# Fitting a nanobody to a Gemella thioesterase-like protein

This nanobody covered a patch of strands, a helix and neighboring loops on a fluoroacetyl-CoA-specific thioesterase-like domain-containing protein from Gemella. All structures and binding effects described here were computed, not measured.

Target sequence: MNIEINKEFKQNYLVQDNNTAKFMGSGDLEVLATPSLVAFMENTAKNYLNTFLSDELGSVGSNININHLAPTLVGKEITVQGKITDIIKEKIIIFSLEAFEADKKIGDATHTRVIINNEKFLNKLS

Starting nanobody: QVQLVETGGGLVQPGGSLRLSCTASGFPYKIQQMTWYRQAPGKQRELVAVIDTRGGIPNYTDSVRGRFTISRDNTKNMVYLQMNSLKPEDTAVYYCNVQFFDSWGQGTQVTVSS

Numbering runs sequentially along each chain rather than following an antibody scheme. Each design made substitutions in the reference, the best nanobody so far, and was compared with it.

## 1. Y29F/K30R

In the binder's CDR1, Y29 rested on target T51, and K30 formed a salt bridge with target D55. Y29F/K30R sharply reduced predicted binding and was dropped. The variant could not be placed reliably on the target, and neither conservative substitution could be blamed individually.

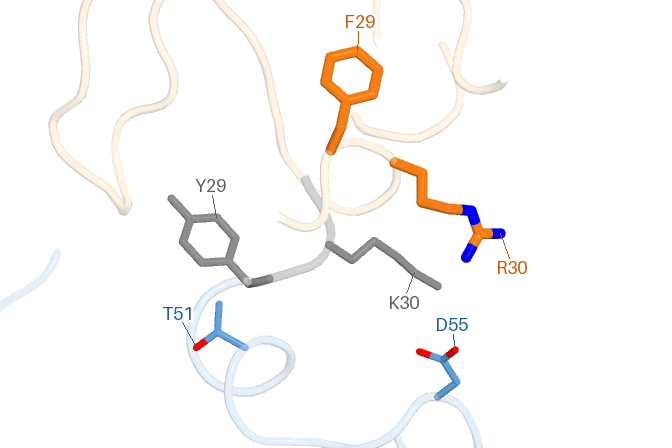
Y29F/K30R overlaid on the reference pose near target T51 and D55, with old side chains gray, new ones orange and target residues blue. The close-ups each come from a single predicted structure, whose polar contacts are dashed; only those that persist from model to model count as bonds in the text.

## 2. D52Q/R54K

In CDR2, D52 grazed target N43 and R54 grazed target K46. D52Q/R54K strengthened the modelled association and became the reference. Q52 brushed target N43 and N47, K54 found no lasting partner, and binder L47 gained contact with target Y13. These light contacts did not clearly explain the gain.

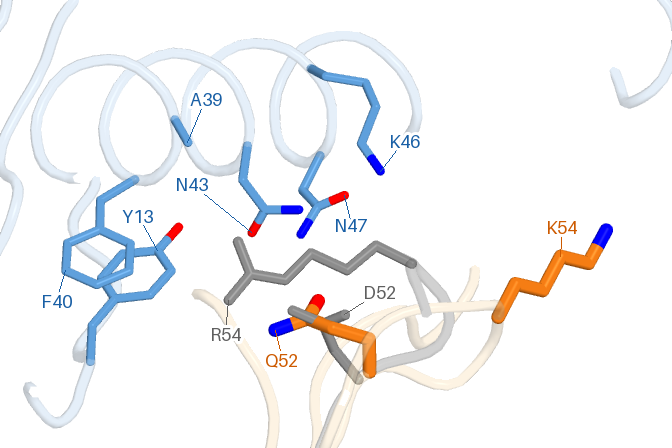
D52Q/R54K near target N43, K46 and N47.

## 3. Y29R/F100Y

Binder Y29 touched target T51, while F100 in CDR3 nestled among target F9, K10, Q11, N47, Y48 and T51. With Y29R/F100Y installed, the nanobody was predicted to be far inferior. R29 touched target T51 and F52. Y100 hydrogen-bonded to the backbone of target Y48 but no longer packed against Q11, N47 or T51. Its hydroxyl may have displaced the ring, though either substitution could have caused the loss.

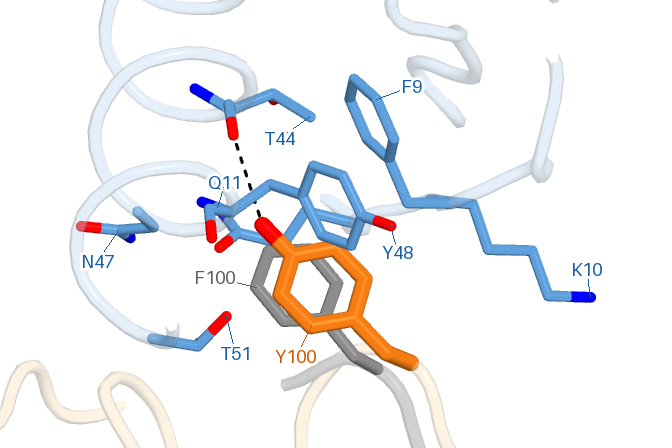
F100Y among target F9, K10, Q11, N47, Y48 and T51.

## 4. P58I/N59W

In CDR2, P58 skimmed target Q16, while N59 leaned on it and hydrogen-bonded to the backbone of target L14. The computed effect of P58I/N59W was a steep fall in target engagement. No dependable pose emerged; tryptophan's bulk, the loss of proline's rigidity, or both may have been responsible.

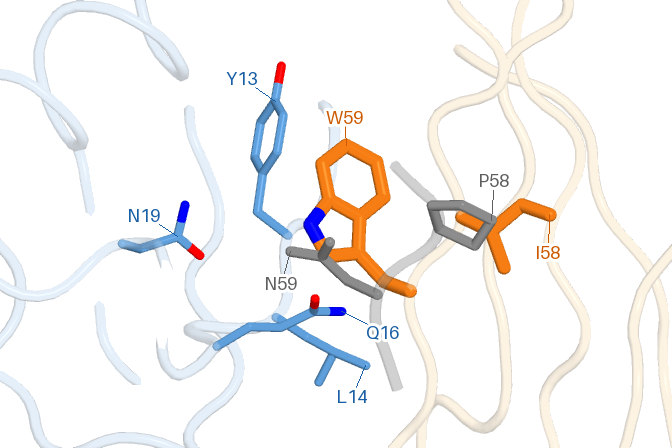
P58I/N59W near target L14 and Q16.

## 5. I57V/N59D

Binder I57 brushed target N18, and N59 held target L14 and Q16. With I57V/N59D, the nanobody was expected to bind less well. V57 had no consistent contact, and D59 touched target L14 and Q16 without the hydrogen bond. Binder R65 lost its salt bridge to target D17, so the added negative charge may have disturbed nearby pairing.

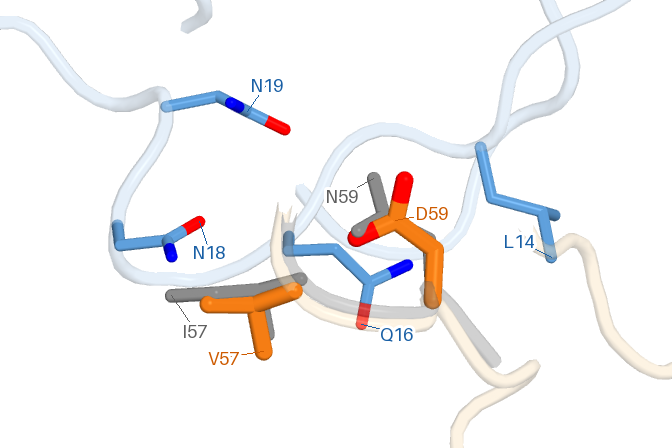
I57V/N59D near target L14, Q16 and N18.

## 6. P58I

Binder P58, in glancing contact with target Q16, was now changed alone. P58I appeared unfavorable to predicted binding. I58 made no stable contact, and binder N59 and T61 lost interactions with target L14. Proline restricts the backbone and probably helped position its neighbors.

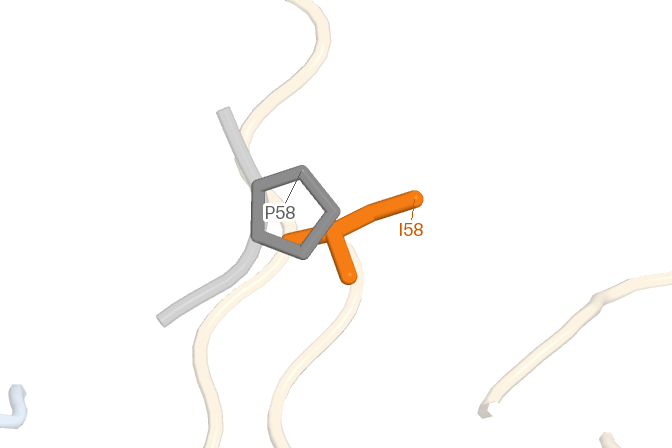
P58I, with no target residue close enough to draw.

## 7. Y29N

Binder Y29 lay against T51 on the target helix. Y29N greatly reduced predicted binding. N29 still reached T51, but binder Q32 lost hydrogen bonds to target N47 and N50, as it had in design 3. Tyrosine may have helped hold CDR1 in place.

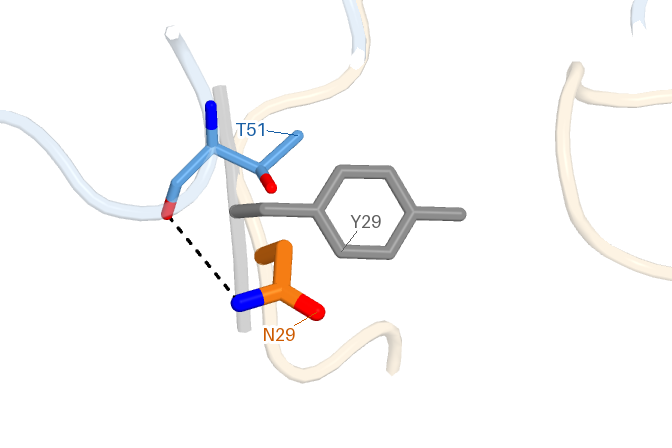
Y29N beside target T51.

## 8. F100H

Binder F100 bridged the target's strand and helix, touching aromatic F9 and Y48. F100H severely weakened the modelled association. The pose became uncertain, suggesting that a smaller, more polar ring suited this site poorly.

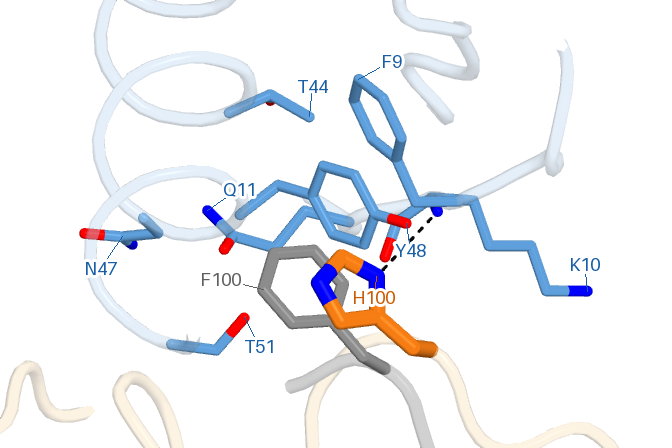
F100H among target F9, Q11, Y48 and T51.

## 9. Q99A

In CDR3, Q99 lay against target Q11. Q99A gave a superior predicted binder and was carried forward. Alanine kept the contact, while binder Q33 gained a hydrogen bond to target Q11 and binder Q52 gained one to target N47, although binder Q32 lost its bond to N47's backbone. Trimming the side chain may have made room for Q33.

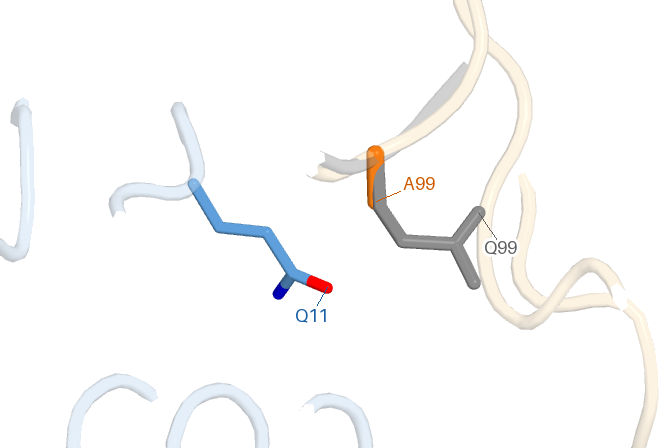
Q99A beside target Q11.

## 10. N59S

Binder N59 now hydrogen-bonded to both target Q16 and the backbone of target L14. Computed target engagement improved with N59S, which joined the reference. Serine simply rested against Q16, and the salt bridge between binder R65 and target D17 disappeared. The contacts did not explain the gain, but the L14 bond was evidently dispensable.

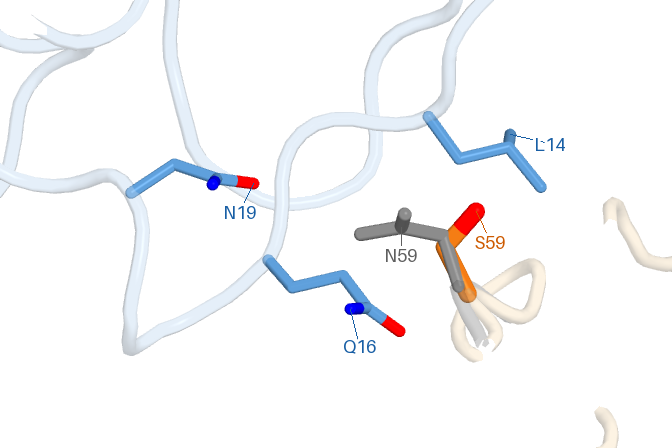
N59S near target L14, Q16 and N19.

## 11. Q32T

In CDR1, Q32 touched target N47 and hydrogen-bonded to target N50. With Q32T, the nanobody was expected to bind less tightly. Threonine kept only N47, and binder K30 and Q33 lost hydrogen bonds to target L53 and Q11, respectively. It was probably too short to reach N50.

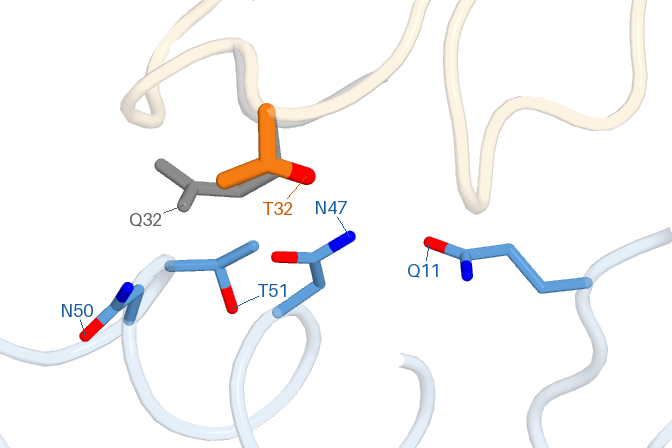
Q32T near target N47 and N50.

## 12. F100W

Binder F100 still lay between target F9 and Y48, also touching K10. F100W appeared highly unfavorable in the prediction. Tryptophan kept most contacts but lost target K10, while binder Q33 and Q52 lost hydrogen bonds to target Q11 and N43, respectively. The larger ring may have pushed the interface out of register.

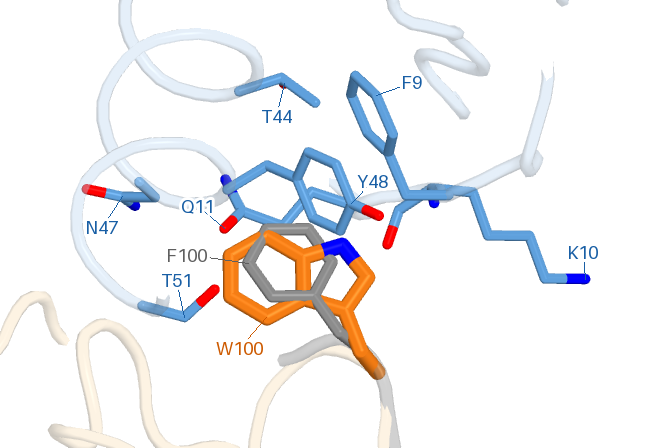
F100W among target F9, K10, Q11 and Y48.

## 13. Q52D

Binder Q52 hydrogen-bonded to target N43 and N47. Restoring aspartate with Q52D did essentially nothing to predicted binding, so glutamine stayed. D52 bonded to the same partners, which likely explained the tie. This hinted that R54K mattered in design 2, though the background had since changed.

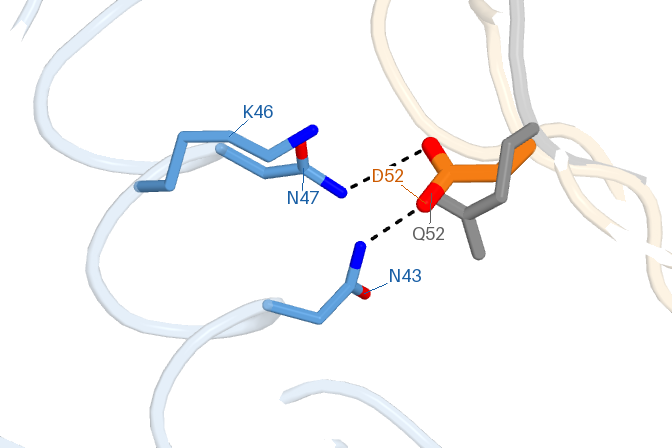
Q52D near target N43, K46 and N47.

## 14. S59E/F100S

Binder S59 touched target Q16, and F100 filled the site around target F9 and Y48. S59E/F100S greatly weakened the predicted association. E59 regained the backbone bond to target L14, but S100 merely grazed target K10. Losing the ring was the likelier cause, though neither substitution was tested alone.

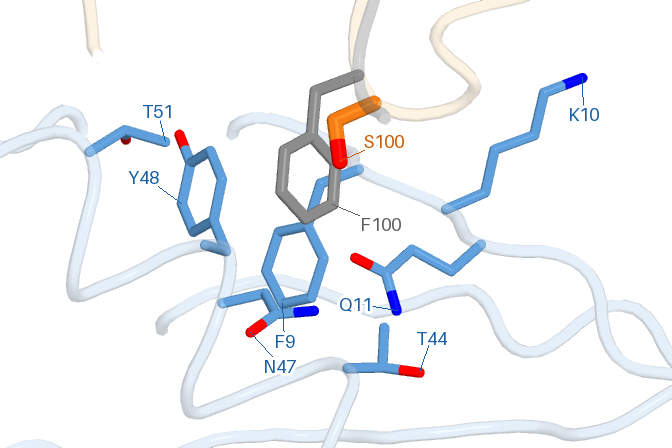
F100S among target F9, K10 and Y48.

## 15. Q32H

Binder Q32 spanned target N47 and N50. Q32H made an inferior predicted binder. Histidine touched both but lost the hydrogen bond to N50, and binder K30 and Q33 lost the same bonds as with threonine. Glutamine's flexible reach and amide tip probably both mattered.

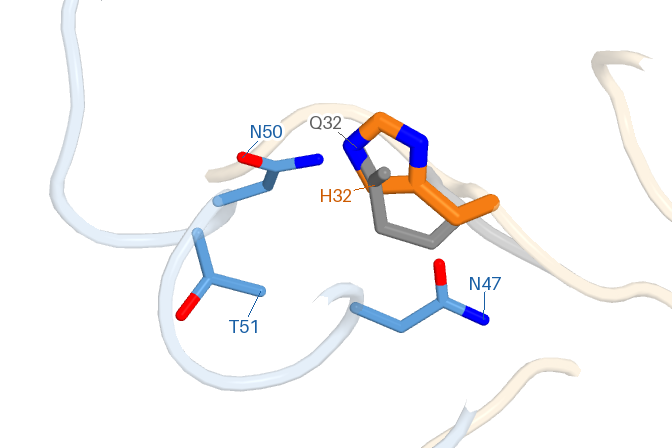
Q32H near target N47, N50 and T51.

## 16. Q33K

In CDR1, Q33 hydrogen-bonded to target Q11. Q33K lowered the expected affinity. Lysine still touched Q11 but bonded to the backbone of target N12 instead, and binder K30 lost its bond to target L53. A neutral amide seemed the better partner for Q11.

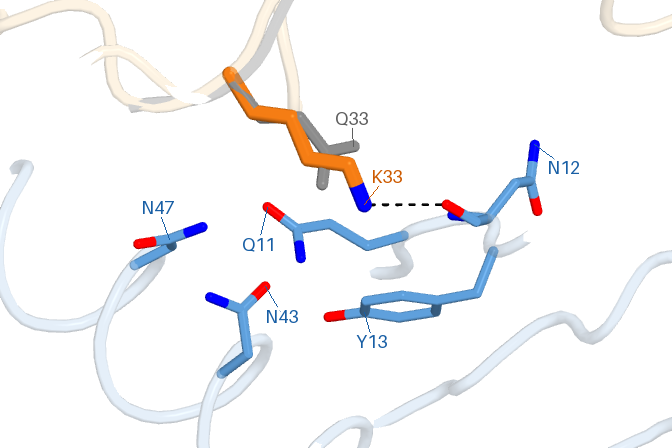
Q33K near target Q11 and N12.

## What this target wants from a binder

The best nanobody was design 10, carrying D52Q/R54K/N59S/Q99A. It was predicted to bind far better than the start, with a confidently modelled interface.

Final nanobody: QVQLVETGGGLVQPGGSLRLSCTASGFPYKIQQMTWYRQAPGKQRELVAVIQTKGGIPSYTDSVRGRFTISRDNTKNMVYLQMNSLKPEDTAVYYCNVAFFDSWGQGTQVTVSS

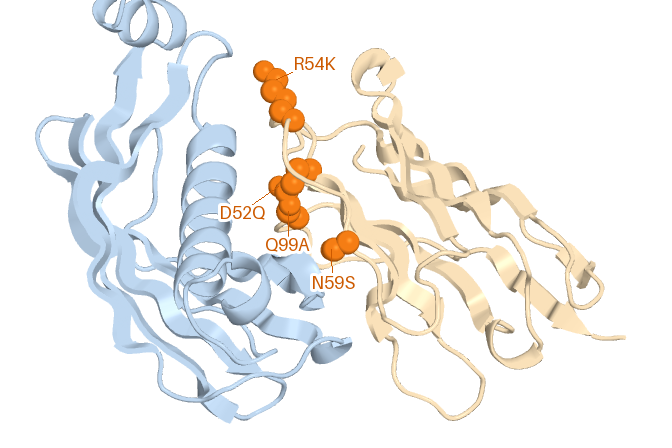
The final complex, with the target pale blue, the binder pale orange and substituted side chains as orange spheres.

The predictions favored phenylalanine at binder position 100, wedged between the target's strand and helix; both histidine and tryptophan were very costly. In CDR1, they favored tyrosine at 29 against target T51 and glutamines at 32 and 33, hydrogen-bonding to target N50 and Q11. Binder K30 paired with target D55 but was never changed alone. Framework Y37, L47 and Y60 also met the target and went untested.

Small side chains did best at binder positions 59 and 99, while 52 accepted either glutamine or aspartate. The predictions argued against resizing the ring at 100, replacing P58 or Y29, and disturbing the glutamines at 32 and 33.